Designing a nanobody against ribosomal protein eL22

The target is eL22, a protein of the large ribosomal subunit, from the mite Galendromus occidentalis.

Target sequence: MAAAKPARKPVKKTKKGVSGTGKKVGGKKGQLKYFVDCAHPVEDGIMKVSEFEAFLNSRIKVNNKTNNLGKDIVVSREKNKILITSNIAFSKRYLKYLTKKYLKKAGVRDWLRVVATTKDAFELVYYKVPNEDEGEEEEGNE

Starting nanobody: QVQLQESGGGLVQAGGSLRLSCAASGNIRSLNFMGWYRQAPGKEREFVAAILYSGSTKYADSVKGRFTISRDNAKNTVYLQMNSLKPEDTAVYYCASDGPKYWGQGTQVTVSS

Here is the predicted structure of the unmutated complex.
Amino acid sequence: MAAAKPARKPVKKTKKGVSGTGKKVGGKKGQLKYFVDCAHPVEDGIMKVSEFEAFLNSRIKVNNKTNNLGKDIVVSREKNKILITSNIAFSKRYLKYLTKKYLKKAGVRDWLRVVATTKDAFELVYYKVPNEDEGEEEEGNE
Amino acid sequence: QVQLQESGGGLVQAGGSLRLSCAASGNIRSLNFMGWYRQAPGKEREFVAAILYSGSTKYADSVKGRFTISRDNAKNTVYLQMNSLKPEDTAVYYCASDGPKYWGQGTQVTVSS
Repeated sequence: MAAAKPARKPVKKTKKGVSGTGKKVGGKKGQLKYFVDCAHPVEDGIMKVSEFEAFLNSRIKVNNKTNNLGKDIVVSREKNKILITSNIAFSKRYLKYLTKKYLKKAGVRDWLRVVATTKDAFELVYYKVPNEDEGEEEEGNE
Repeated sequence: QVQLQESGGGLVQAGGSLRLSCAASGNIRSLNFMGWYRQAPGKEREFVAAILYSGSTKYADSVKGRFTISRDNAKNTVYLQMNSLKPEDTAVYYCASDGPKYWGQGTQVTVSS
């Protein structure tokens, strides 16, 4: 049970900007689950988990439409951790993208990094040194 | 190892001003996050203000408009200018850095009416 710093494995998929392709996640598991741990910035008062939850509810696309979660994707909260539960295809990379987008909207993008902690989870952590986000993946939004 | 040393605390009347300083020393290799937290008796520690190396700032709602955080990157020092002080601002003020991972010993600010 390692809280290891997972190396960011480059999973090259072309799922940017489109999640919930309408494909069901079938088989034995039945659901995808992902987490974003926001404890640090929320406890410090520079971020509100409720605003992030609302952002995700409004911005996650299903069949190329926002506000179309239905019963396929559920955004919920456990204390200061966001949980995404999905019955359809939903990538961890898409969640990272939306998280970064929220941080920019909230004016804290230069404060917080989105770091993978497990294959199913991210954590929001402060940048330790100035100008040290060279490993940041630009999602091609420029 | 990073050491943080606060100064500038004291007793002041309501409506007055104080300026806190926090100097960082030791293995300080370009600290990014530097901030202030405070703890009043019987209360949990709360965020006050923080500043990045770039100059970007954040403030708690309770102090916005009254407090100003600034930094001198050449001296690895952060300042908190506290204006229009209220009795509710009475607390031990702590400087914090690196995540925050490092903490100072705290400086007492007492605002009397």

Numbering runs sequentially along each chain and follows no antibody scheme. The site consists mostly of loops and takes in target residues Asp44 to Ile46, Ala106 to Trp111, and Tyr126 to Pro130. The nanobody meets it with its three CDR loops and its framework residues Tyr37 and Phe47. All structures and binding outcomes here are predicted, not measured. Each variant is compared with the parent sequence, the best design up to that point.

What does Y53W do in CDR2? Computed binding goes up, and the replacement is kept. Tyr53 lies against target Pro130, whereas the larger tryptophan rests on Val129. Elsewhere, binder Phe33 and Phe47 gain contact with target Asp44 and Gly45, respectively, while binder Asn32 loses a backbone hydrogen bond to target Lys128, so the benefit may not be purely local.

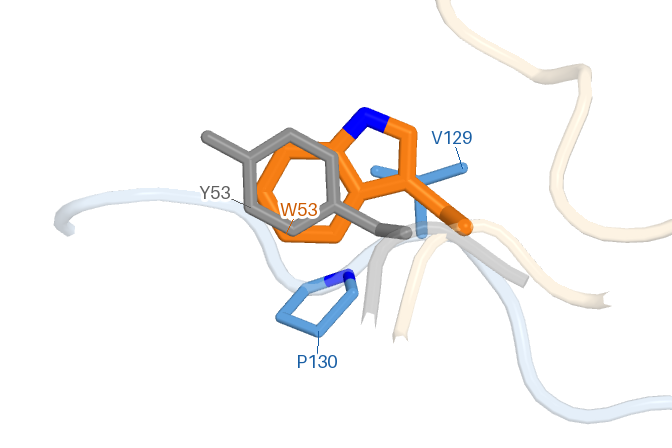
Y53W is shown with the old side chain in gray, the new one in orange, and target Val129 and Pro130 in blue. Dashes in these pictures mark polar contacts in a single prediction; the text goes by what most predictions agree on, which may be fewer bonds.

How does A50F, also in CDR2, fare? The modelled interface deteriorates sharply. Ala50 sits against target Trp111, and with phenylalanine the nanobody cannot be placed reliably. There is probably no room for a ring here.

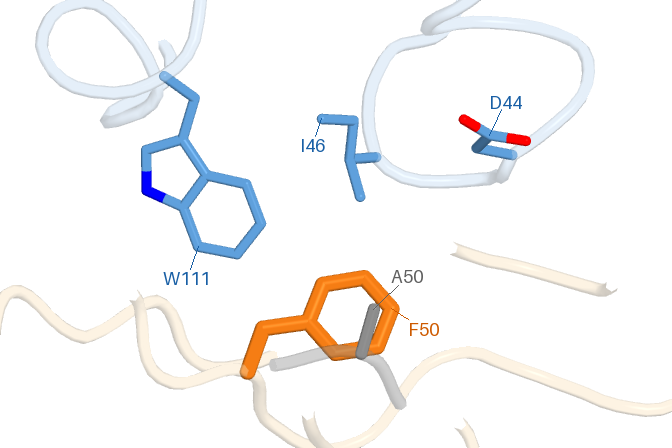
A50F is shown with target Asp44, Ile46 and Trp111.

What about N32D in CDR1? This variant is a far poorer predicted binder. Asn32 hydrogen-bonds to the backbone of target Tyr127 and touches Lys128 and Val129, but aspartate yields no dependable model of the complex. Exchanging a side-chain hydrogen-bond donor for a negative charge may be the cause.

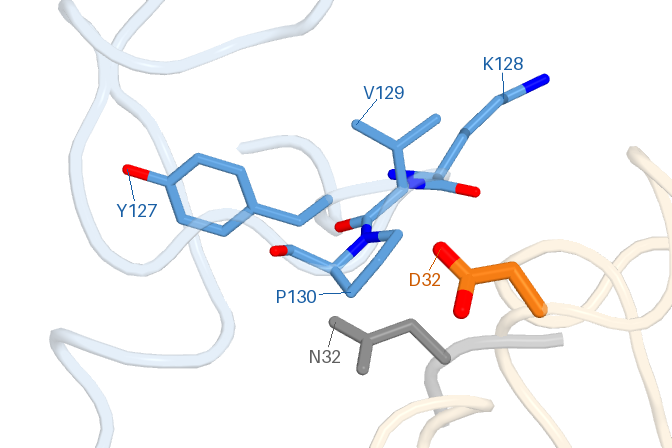
N32D is shown with target Tyr127 through Pro130.

What follows from A50I? Computed binding falls steeply, so Ala50 stays. Its contact with target Trp111 gives way to an uncertain binding arrangement. Both a branched and an aromatic side chain fare badly here, which suggests that size is the problem.

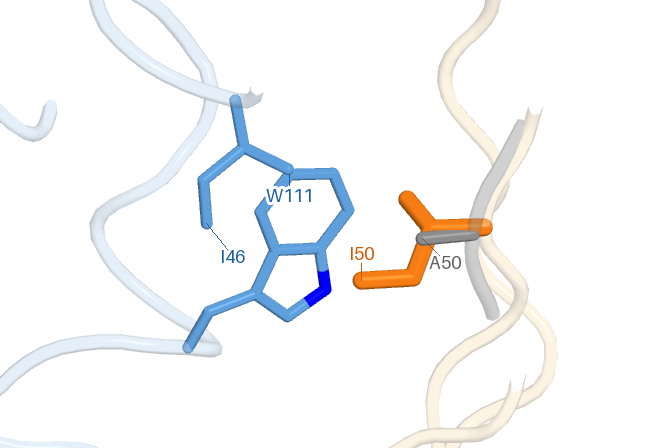
A50I is shown with target Ile46 and Trp111.

What happens when L52N in CDR2 is paired with D98T in CDR3? The modelled interface improves, and both enter the parent sequence. Leu52 touches target Asp110 and Trp111, while asparagine keeps only the Trp111 contact. Threonine, like Asp98 before it, rests on target Tyr126, but brings no negative charge near target Asp44. Relief of repulsion is plausible, though neither replacement is tested alone.

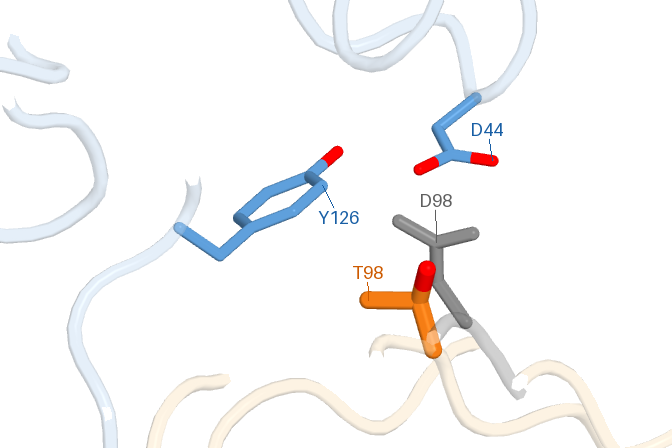
D98T is shown with target Asp44 and Tyr126.

How does N32Y compare? Computed binding rises greatly, and tyrosine is carried forward. Asn32 offers a hydrogen bond to the backbone of target Tyr127. Tyrosine instead bonds to the backbone of target Asp110 and lies against Trp111, Tyr127, Lys128 and Val129, apparently bridging two stretches of the site. Binder Arg29 also gains a backbone hydrogen bond with target Val129, and binder Asn52 now bonds to the backbone and side chain of target Asp110.

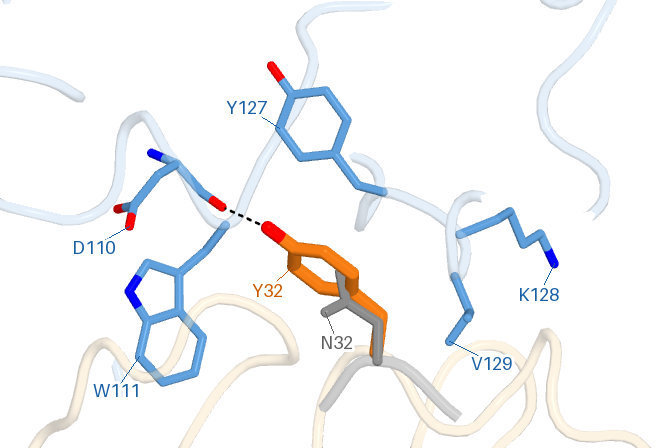
N32Y is shown with target Asp110, Trp111 and Tyr127 through Val129.

And Y32D at the same position? The result is a much poorer predicted binder. Aspartate forms a salt bridge with target Lys128 and touches Tyr126, but gives up the ring's broad packing and the bond to Asp110. Binder Arg29 and Asn52 lose hydrogen bonds too. A charge pair seems a poor substitute for this network.

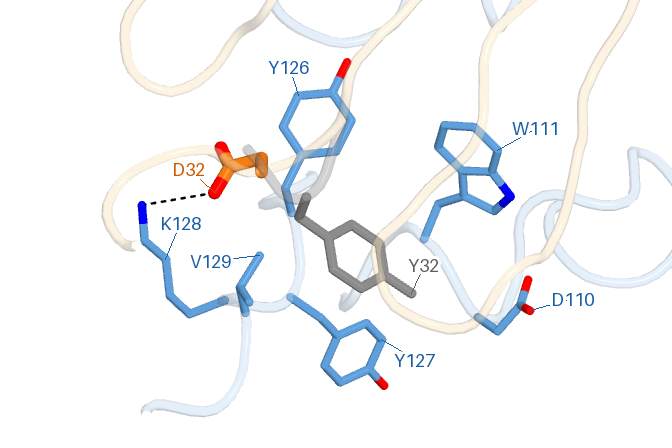
Y32D is shown with target Asp110, Trp111 and Tyr126 through Val129.

What does the reversal W53Y do? Computed binding is about the same, and Trp53 is retained. Either ring now covers target Val129 and Pro130, so tryptophan's earlier advantage may depend on the surrounding residues.

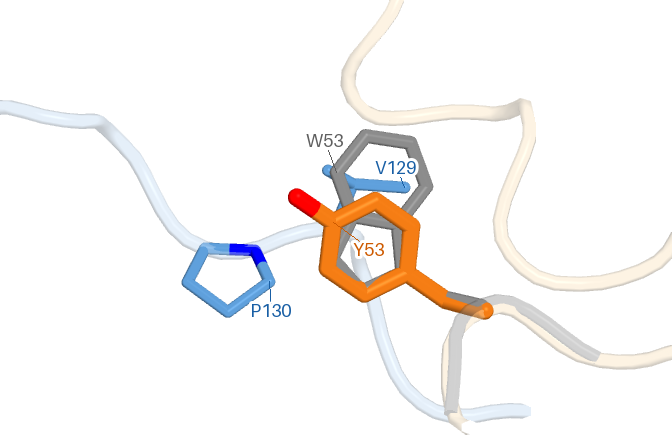
W53Y is shown with target Val129 and Pro130.

What is the effect of S56L in CDR2? The modelled interface deteriorates. Ser56 hydrogen-bonds to target Asp110 and touches Trp111. Leucine touches both but cannot make that bond, and binder Asn52 also loses its bond to the Asp110 side chain. This carboxylate appears to prefer polar neighbors.

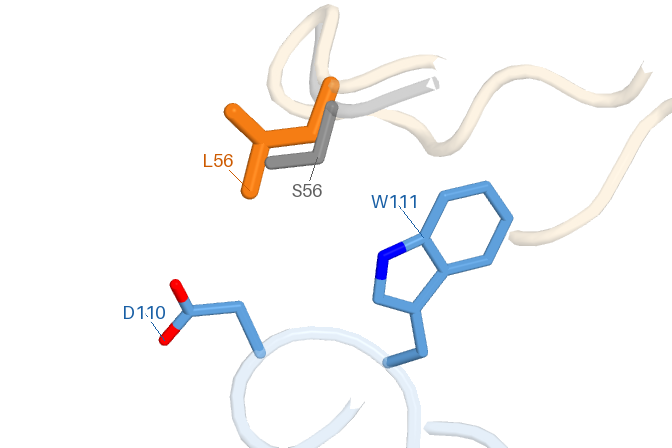
S56L is shown with target Asp110 and Trp111.

How do L31E in CDR1 and K58H in CDR2 fare together? Computed binding drops sharply. Binder position 31 only grazes target Val129 either way. Lys58 lies along target Ile46 and Trp111 and bonds to the backbone of Ala106; histidine keeps that packing, adds Val108 and bonds to the Ile46 backbone instead. Binder Tyr32 loses hold of target Asp110 and Trp111, and binder Arg29 loses its backbone bond. These losses may explain the drop, but cannot be assigned to either replacement.

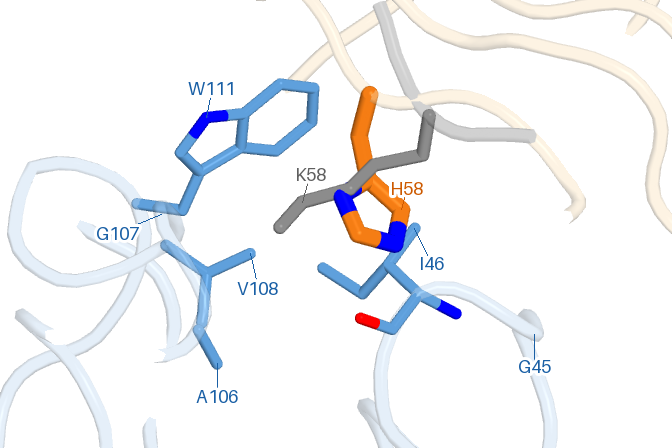
K58H is shown with target residues including Ile46, Ala106, Val108 and Trp111.

What comes of T57V in CDR2? The modelled interface is essentially unchanged, and the parent sequence keeps threonine. Both side chains merely brush target Trp111, so the hydroxyl probably contributes little there.

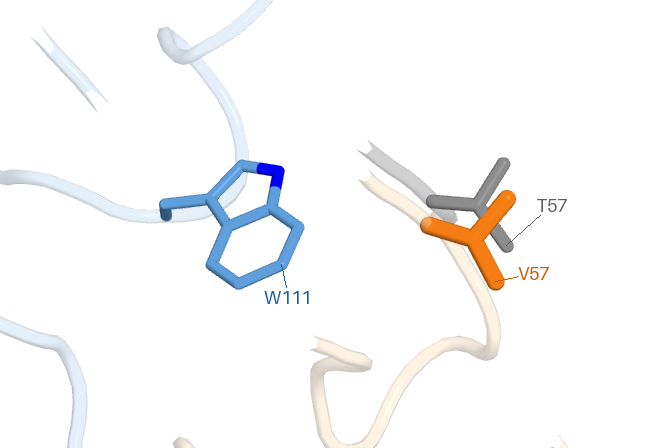
T57V is shown with target Trp111.

What if CDR1 takes both Y32F and F33Y? Computed binding holds about level, and neither is adopted. Phe32 keeps most of the tyrosine's packing but loses target Val129 and the bond to Asp110. Tyr33 preserves the contacts of Phe33 with target Asp44, Ile46, Trp111 and Tyr126, adding a bond to the Asp44 backbone. Gain and loss may cancel, or the rings may matter more than their hydroxyls.

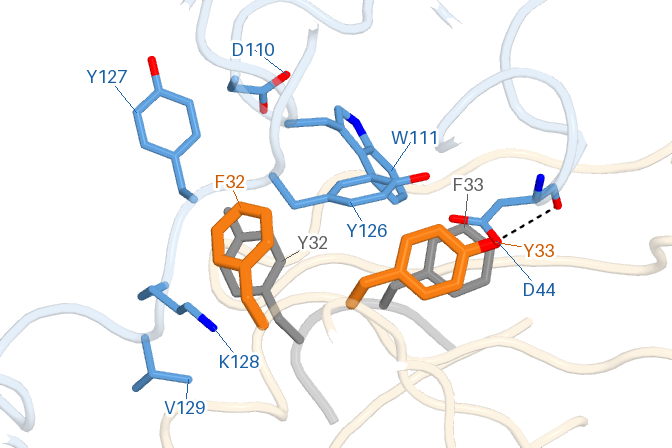
Y32F and F33Y are shown with target Asp44, Asp110, Trp111 and Tyr126 through Val129.

What about I28L with F33H, in the same loop? This pair makes a far poorer predicted binder. Ile28 has only a glancing contact with target Val129, and leucine has no lasting one. His33 keeps target Trp111 and Tyr126 and bonds to the Tyr127 backbone, but loses Asp44 and Ile46. Binder Arg29 and Tyr32 also lose their hydrogen bonds. The smaller, more polar ring may fill this space poorly, although I28L could contribute.

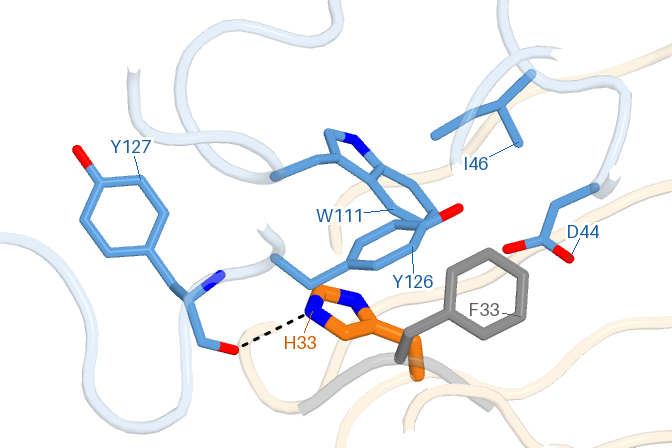
F33H is shown with target Asp44, Ile46, Trp111, Tyr126 and Tyr127.

Where does Y32V lead? Computed binding goes down. In place of tyrosine's wide contacts, valine touches only target Tyr126, and is probably too short to bridge the site. The nanobody shifts, its Arg29 and Asn52 lose their hydrogen bonds, and its Asp61 approaches the like-charged target Glu51.

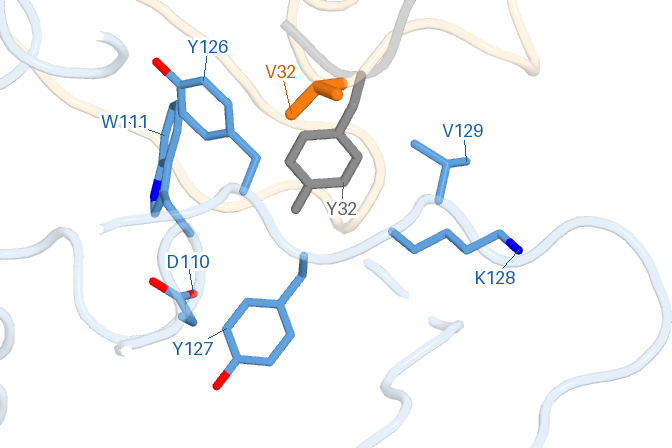
Y32V is shown with target Asp110, Trp111 and Tyr126 through Val129.

What do K58N and T98I do together? The modelled interface deteriorates greatly. Asn58 still touches target Trp111 but lacks lysine's contacts with Ile46 and Ala106. Ile98 stays against target Asp44 and Tyr126, without the hydrogen bond that Thr98 makes to Asp44 in the parent sequence. Binder Arg29 and Tyr32 again lose their bonds. Either replacement, or both, could be responsible.

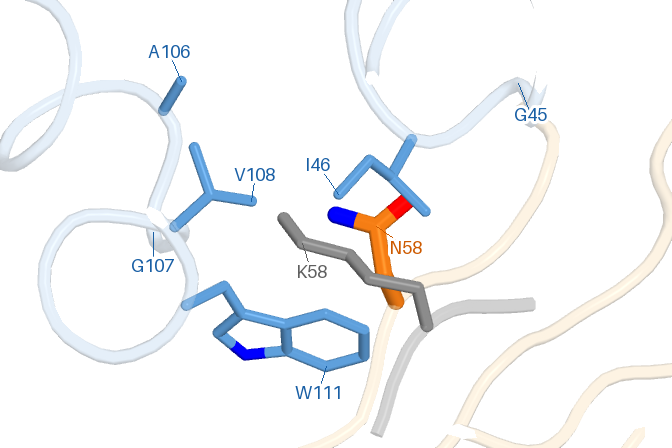
K58N is shown with target residues including Ile46, Ala106 and Trp111.

The best design overall carries N32Y, L52N, Y53W and D98T. It is a far better predicted binder than the starting nanobody, and its interface is modelled with confidence.

Final sequence: QVQLQESGGGLVQAGGSLRLSCAASGNIRSLYFMGWYRQAPGKEREFVAAINWSGSTKYADSVKGRFTISRDNAKNTVYLQMNSLKPEDTAVYYCASTGPKYWGQGTQVTVSS

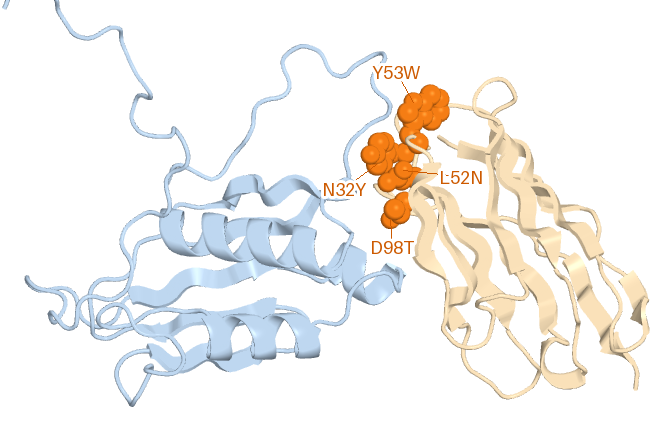
The whole final complex is shown with the target in pale blue, the binder in pale orange, and side chains that differ from the start as orange spheres.

The predictions favor aromatic rings at binder positions 32 and 33, which together span target Ile46, Trp111 and Tyr126 to Val129. Tryptophan or tyrosine serves at binder position 53, over target Val129 and Pro130, while position 50 is best left small beside target Trp111. The target's acidic residues appear to suit polar partners: binder Asn52 and Ser56 bond to target Asp110, and binder Thr98 bonds to target Asp44, which also forms a salt bridge with binder Lys101. The long binder Lys58 reaches the backbone of target Ala106, and framework Tyr37 and Phe47 cover target Asp44 to Ile46.

On the binder, the predictions disfavor bulk at 50, aspartate or valine at 32, and leucine at 56. Histidine at 33, shorter side chains at 58, and aspartate or isoleucine at 98 also look unfavorable, though that evidence comes only from paired replacements.